Scientist: The target is an XRE family transcriptional regulator from Pseudonocardiaceae, or possibly one domain of it. Proteins of this family typically bind DNA through a helix-turn-helix. The binder is a nanobody, and both chains are numbered sequentially from their first residue.
Target sequence: MPEPIFEAAAILGARIRARRQELKLSQEQLDGRTGVHWSYLGQVERGLRNPSLRNLLRLADGLEIDLAELVRELPAPPADEGENGPERRPRRV
Starting nanobody: DVQLQASGGGSVQAGGSLRLSCVASQNILSFDGMGWYRQVPGSQRERVALIVLKYTFYAGSVEGRFTISRDNAKNSIYLQMNNLKPEDSAVYYCRATRRLGYWGQGTQVTVSS

In silico complex, binder last:
């Protein structure tokens, strides 16, 4: 089974999926509202895609939610997959 | 300040099981994601399991053998590791994420053949 491409993609996808289910919409019904194809939407919900700003705006509109609620506090993706864990201190300034 | 305390590591024979625990110093519902990572010396840290809302995600190498779970009342996440293999030997870290990521100290898992 494929895994999310990065942490933020999983979080975003989960938020989209949860909101769609809250509205009791199928992926096909959300496709109808947004023009974002249901198969692509399914991959977005599983964190397998990096949706464009255009697609995010369409999704937020169809989900009747501010895009800010979907993207709030998403973690930055790693510069590469290889960032080390606790022994690495963030570089800031 | 966010503190994560991981425990439950140890040594087992191949085919055995271990359960890791990670207790957070604050309400885990305040995080957008929580999960487990592992690292072998000289390699990069890899994501093993992630829980976001009610959804779980696993690395392909552990799917079907490992289960992540959450107990909100205990501010804890767990990793149940079954059918362990020598290649699962690593230091395991728990992680919690909102805008920034927070790491626990590692707990060593050693699986001998």
């Amino acid at each position: 089974m494929p895994e999310p491409i990065f942490e933020a993609a999983a979080i975003l996808g989960a938020r989209i999926r949860a909101r769609r289910q809250e509205l009791k919409l199928s992926q096909e019904q959300l496709d109808g509202r947004t023009g974002v194809h249901w198969s692509y939407l399914g991959q977005v919900e599983r964190g397998l895609r990096n949706p464009s700003l255009r697609n995010l705006l369409r999704l937020a509109d169809g989900l009747e939610i501010d895009l800010a609620e979907l993207v709030r506090e998403l973690p930055a993706p790693p510069a590469d997959e290889g960032e080390n864990g606790p022994e690495r201190r963030p570089r800031r300034v | 300040d966010v503190q994560l305390q991981a425990s439950g590591g140890g040594s087992v024979q191949a085919g055995g099981s271990l359960r890791l625990s990670c207790v957070a110093s604050q309400n885990i519902l305040s995080f957008d994601g929580m999960g487990w990572y592992r690292q072998v010396p000289g390699s990069q840290r890899e994501r093993v399991a992630l829980i976001v809302l009610k959804y779980t995600f696993y690395a392909g190498s552990v799917e079907g053998r490992f289960t992540i779970s959450r107990d909100n009342a205990k501010n804890s996440i767990y990793l149940q590791m079954n059918n362990l293999k020598p290649e699962d030997s690593a230091v395991y870290y728990c992680r919690a994420t909102r805008r920034l990521g927070y790491w626990g100290q590692g707990t060593q898992v050693t699986v001998s053949s």
What does the site look like?

Colleague: It is mostly a helical surface running from target E7 through I11, A14 and R17 to Q21, with E45 and R46 nearby. Loops flank it: one near the start of the chain, including E3 and P4, and another around E73 and P75. So small greasy patches sit among charged residues. The structures here, like the effects on binding, are calculated; nobody has measured them.

In the starting pose, the binder's CDR2 covers the helix: V52 on I11 and A14, L53 on A14, Y55 on A14 and R17, F57 on P4, A10 and R46. CDR3 brings R95 to E7 and R98 to E73. In CDR1, D32 pairs with R15 but also sits close to E73, which has the same charge.

Scientist: Round 1 changes two CDR2 residues, L50P and L53M. How do they do?

Colleague: Together they are predicted to be strongly harmful, so the start remains the current lead. L50 only grazes target E7 and A10, while L53 packs against A14. With both replacements the model finds no reliable bound arrangement, so there are no new contacts to compare. Proline restricts the backbone, which may disturb the loop, but the pair can't be separated.

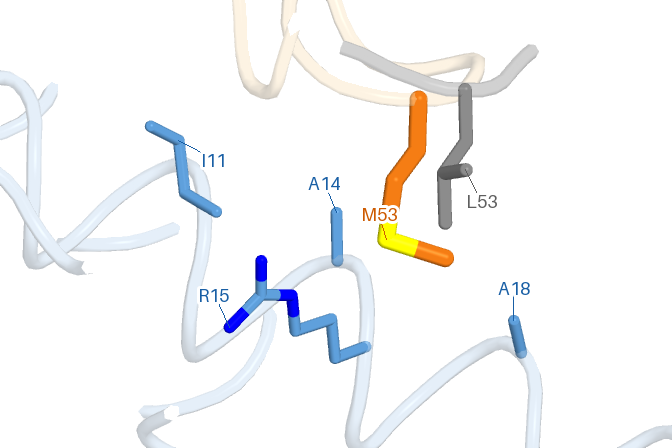
Close-up of L53M laid onto the earlier design's pose, old side chain gray, new one orange, and target residues I11, A14, R15 and A18 blue. The close-ups each come from a single predicted structure, whose polar contacts are dashed; some don't hold up in repeat predictions, and the text doesn't count them.

Scientist: Round 2 pairs V52F in CDR2 with R95K in CDR3. One adds bulk, the other keeps a positive charge.

Colleague: The model expects serious harm from this pair, and the lead stays put. V52 packs on target I11 and A14, and R95 both packs on E7 and forms a salt bridge with it. The bound pose becomes unreliable. Phenylalanine is much larger than valine and may not fit there, though that is only an inference.

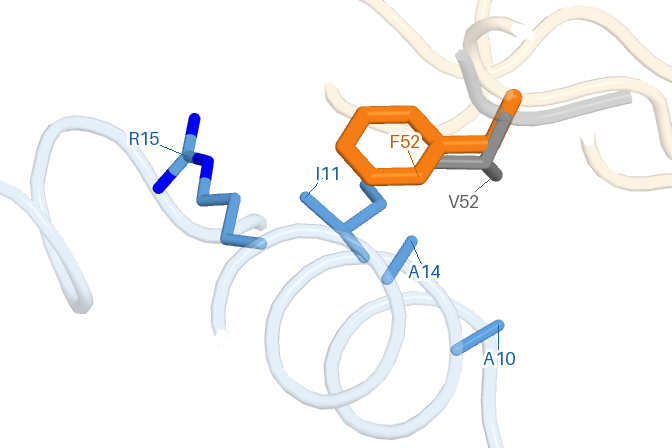
Close-up of V52F laid onto the earlier design's pose, with target residues A10, I11, A14 and R15.

Scientist: Round 3 stays in CDR2, with L53W and Y55F.

Colleague: Also predicted to be strongly harmful; neither replacement is kept. L53 packs on target A14. Y55 packs on A14 and R17 and hydrogen-bonds to Q21. Phenylalanine can't make that hydrogen bond, and tryptophan is far bulkier than leucine. Either could matter, but without a dependable pose the contacts don't say which.

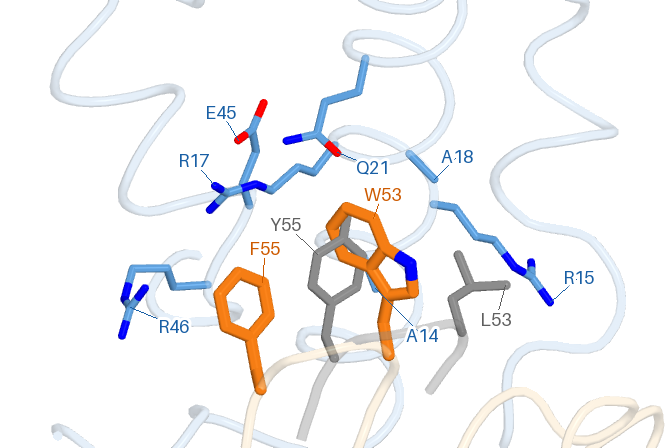
Close-up of Y55F and L53W, with target residues A14, R15, R17, A18, Q21, E45 and R46.

Scientist: Round 4 tries the same two positions with L53G and Y55D.

Colleague: Binding is predicted to suffer badly, and the current lead is unchanged. Glycine has no side chain to cover target A14, and aspartate swaps an aromatic ring for a small charged group. Losing greasy surface over the alanines is a likely reason for the damage, although again no trustworthy pose emerges.

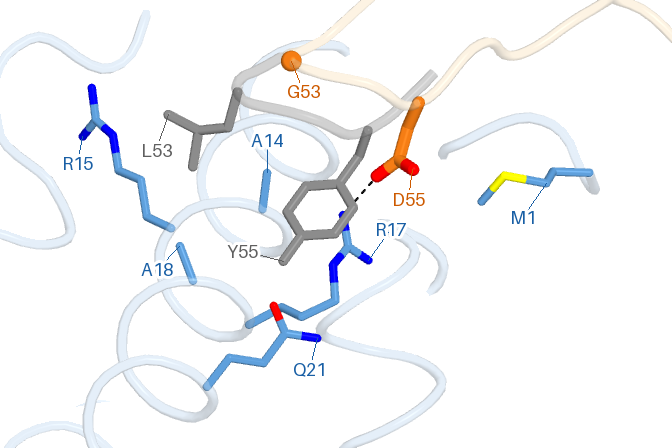
Close-up of Y55D and L53G, with target residues M1, A14, R15, R17, A18 and Q21.

Scientist: Round 5 puts asparagine at two places: L50N in CDR2 and T97N in CDR3.

Colleague: This is another pair predicted to be very harmful, and it is dropped. L50 has only slight contact with target E7 and A10. T97 does more, with a hydrogen bond to E7 and packing on E7 and P75. The variant's pose is too uncertain to show what replaces those contacts, so the cause stays open.

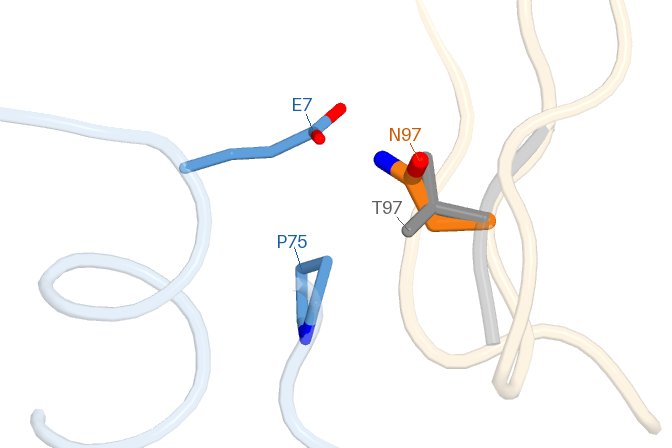
Close-up of T97N laid onto the earlier design's pose, with target residues E7 and P75.

Scientist: Round 6 combines V52N and Y55L, both in CDR2.

Colleague: Strong harm is the prediction here, and the lead is kept. V52 covers target I11 and A14, where a polar asparagine is probably a poor match. Leucine at 55 stays greasy but gives up both the ring and the hydrogen bond to Q21. The model can't place the result confidently, and the two effects can't be told apart.

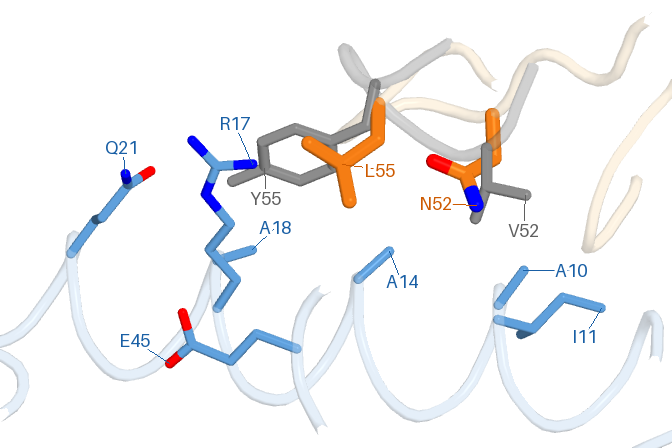
Close-up of V52N and Y55L laid onto the earlier design's pose, with target residues A10, I11, A14, R17, A18, Q21 and E45.

Scientist: Round 7 has G33P in CDR1 and R95L in CDR3. Does G33 even touch the target?

Colleague: Not steadily, yet the pair is predicted to be severely harmful, and the current lead holds. R95 has the clearer role, a salt bridge with target E7, and leucine carries no charge to maintain it. Proline at 33 might also strain CDR1. With no dependable pose, the blame can't be divided.

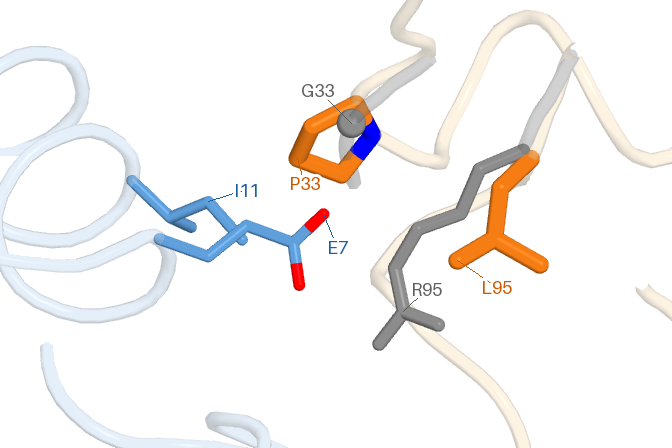
Close-up of G33P and R95L laid onto the earlier design's pose, with target residues E7 and I11.

Scientist: Round 8 moves a charge, in effect. A59R adds one at the end of CDR2, and R98F removes one from CDR3.

Colleague: The exchange is predicted to be harmful, though less drastically than the earlier pairs, and it isn't adopted. This time the contacts are readable. R59 gains packing and a salt bridge with target E3, where A59 had little contact. F98 still packs on E73 but loses R98's salt bridge, and T97 loses its hydrogen bond to E7. The new bond apparently doesn't make up for those losses.

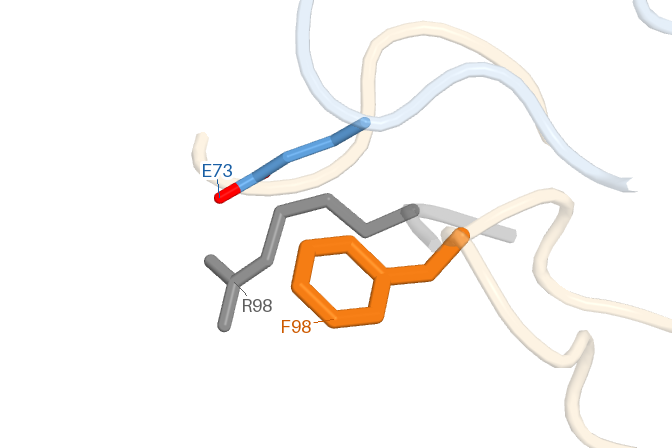
Close-up of R98F, with target residue E73.

Scientist: Round 9 returns to CDR2 with K54R and Y55F. The second already appeared in round 3.

Colleague: Here the pair is predicted to be helpful, so both replacements go into the current lead. R54 keeps the hydrogen bond that K54 makes to target Q21. F55 gives up its own bond to Q21 but now packs on A18 as well as A14 and R17. A less polar ring probably suits those alanines. It also means Y55F need not be what sank round 3, though which replacement helps here isn't isolated.

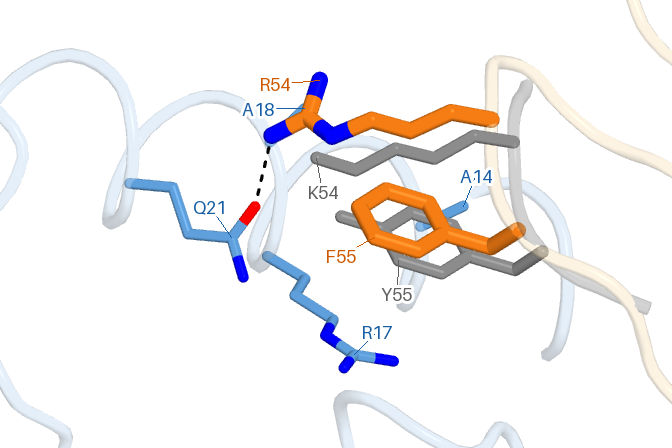
Close-up of Y55F and K54R, with target residues A14, R17, A18 and Q21.

Scientist: Round 10 builds on that lead with D32N in CDR1 and L100D in CDR3. One removes a negative charge and the other adds one.

Colleague: They are predicted to be helpful together, and both are carried forward. N32 still packs on target I11. It trades D32's salt bridge with R15 for hydrogen bonds to R15, to E73 and to E73's backbone. Removing a like charge beside E73 is a plausible reason for the gain. Position 100 has no steady contact before or after, so any part it plays is unexplained. Elsewhere, L50 now packs on E7 and L53 reaches R15.

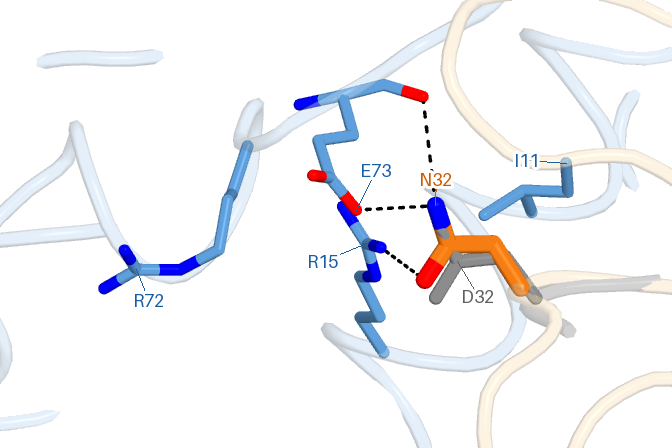
Close-up of D32N, with target residues I11, R15, R72 and E73.

Scientist: Round 11 revisits two earlier replacements in a new pairing, L50P and R95K.

Colleague: It is predicted to be harmful, plainly but not extremely, and the lead stays as it is. K95 preserves the salt bridge with target E7, as its positive charge would suggest. P50, however, loses L50's packing on E7, and R99 no longer packs on E73. The lost contacts fit the result, but they don't clear R95K of blame.

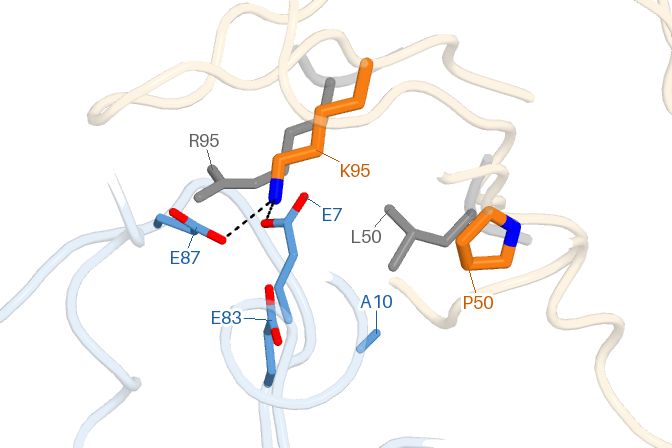
Close-up of R95K and L50P, with target residues E7, A10, E83 and E87.

Scientist: Round 12 trims both CDR2 aromatics, with F55L and F57T.

Colleague: That is predicted to be strongly harmful, and both rings stay in the lead. L55 packs on target A10 and A14 but leaves R17 and A18. T57 keeps P4 and loses A10 and R46. R47 gains a salt bridge with E3, and R99 a backbone hydrogen bond with E73, yet neither rescues the design. The likely cost is the broad greasy surface that the two rings provide.

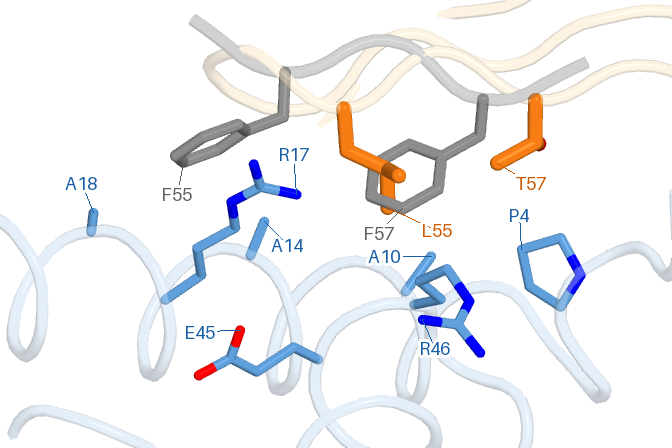
Close-up of F55L and F57T, with target residues P4, A10, A14, R17, A18, E45 and R46.

Scientist: Round 13 has L53S and F57I. Isoleucine is at least still greasy.

Colleague: Even so, the pair is predicted to be very harmful and is set aside. S53 loses the packing on target A14 and R15, with only a faint touch on A18. I57 holds P4 but not A10 or R46, just as T57 did. L50 also stops packing on E7, while G60's backbone gains a hydrogen bond to E3. Serine is small and polar, and isoleucine lacks a ring, so both probably cover less of the helix.

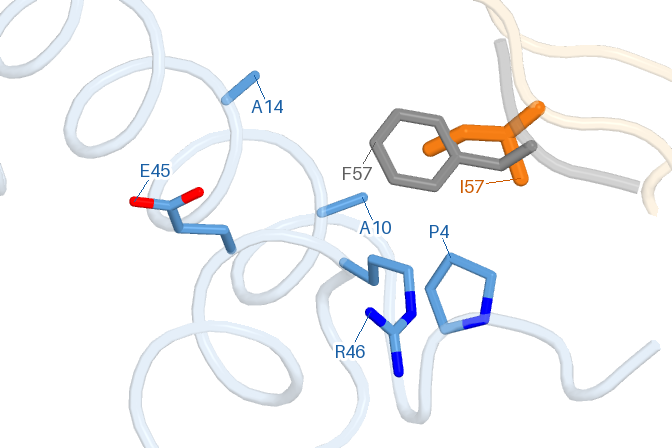
Close-up of F57I, with target residues P4, A10, A14, E45 and R46.

Scientist: Round 14 tests F57L together with R95E, which reverses a charge.

Colleague: Strongly harmful again, by prediction, so the lead doesn't move. R95 forms a salt bridge with target E7, and a glutamate there would put two negative charges near each other. F57L also removes the ring that packs on P4, A10 and R46. The pose isn't reliable, so their shares remain unknown.

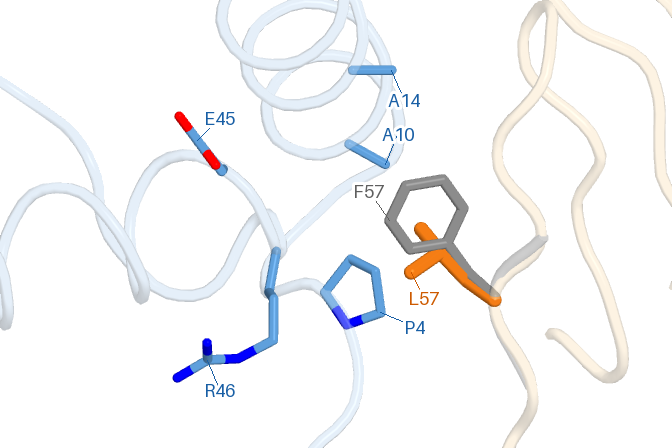
Close-up of F57L laid onto the earlier design's pose, with target residues P4, A10, A14, E45 and R46.

Scientist: Round 15 changes N32K in CDR1 and R95H in CDR3. Lysine should like E73.

Colleague: It does, but the pair is still predicted to be severely harmful and isn't kept. K32 packs on target E73 and forms a salt bridge with it, while losing N32's contacts with I11 and R15. H95 scarcely reaches E7, so that salt bridge goes too. L53 loses R15, and R99 loses E73. A positive charge at 32 probably sits poorly near R15.

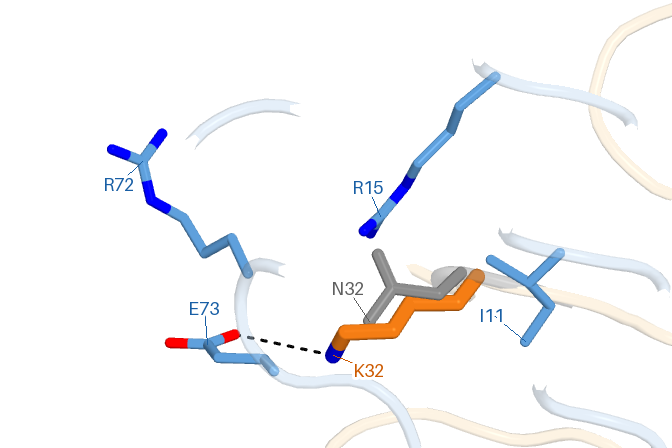
Close-up of N32K, with target residues I11, R15, R72 and E73.

Scientist: Round 16 is L53P with A59S, both in CDR2.

Colleague: The pair is predicted to be strongly harmful, and the current lead survives. L53 packs on target A14 and R15, whereas A59 hardly meets E3. Proline is a stiff substitute within the loop, which makes it the likelier problem, but there is no dependable pose to confirm that.

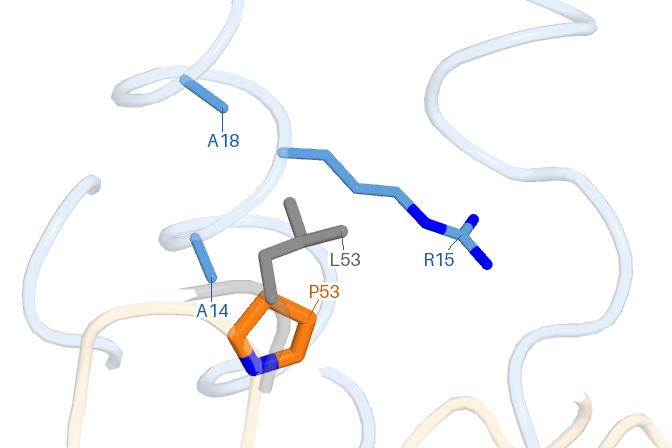
Close-up of L53P, with target residues A14, R15 and A18.

Scientist: So which design comes out on top?

Colleague: The lead from round 10, carrying D32N, K54R, Y55F and L100D. It is predicted to bind far better than the start, with a confident modelled interface.
Best design: DVQLQASGGGSVQAGGSLRLSCVASQNILSFNGMGWYRQVPGSQRERVALIVLRFTFYAGSVEGRFTISRDNAKNSIYLQMNNLKPEDSAVYYCRATRRDGYWGQGTQVTVSS

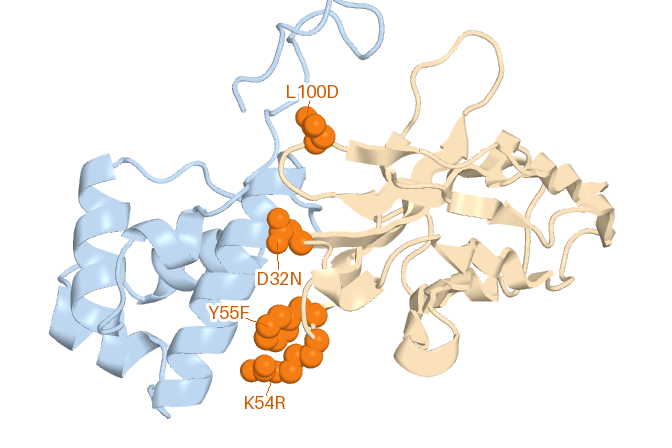
The whole final complex, target pale blue and binder pale orange, with the side chains that differ from the start as orange spheres.

Scientist: What does this target want from a binder, then?

Colleague: The predictions favor a greasy CDR2 over the helix, framed by well-placed polar and charged groups. Position 55 wants an aromatic ring over A14, R17 and A18; phenylalanine is in the best design, while aspartate and leucine appear only in failing pairs. Position 57 favors phenylalanine across P4, A10 and R46, since threonine, isoleucine and leucine all come with strong losses. Leucine at 53 and valine at 52 are best left alone: every replacement tried there fails, larger or smaller, though always in company. Leucine at 50 also looks worth keeping, with proline and asparagine both to be avoided.

Around that core, position 95 needs a positive charge facing E7. Arginine is the safe choice; lysine can keep the salt bridge but has no successful round behind it. Position 32 favors a neutral side chain that hydrogen-bonds to both R15 and E73, as asparagine does, rather than a full charge of either sign. Arginine at 54 keeps the bond to Q21, and threonine at 97 is worth retaining for E7 and P75. A new salt bridge at the edge, such as the one from R59 to E3, shouldn't be bought with contacts nearer the center. Because the replacements always come in pairs, these are leanings for each position, not isolated proofs.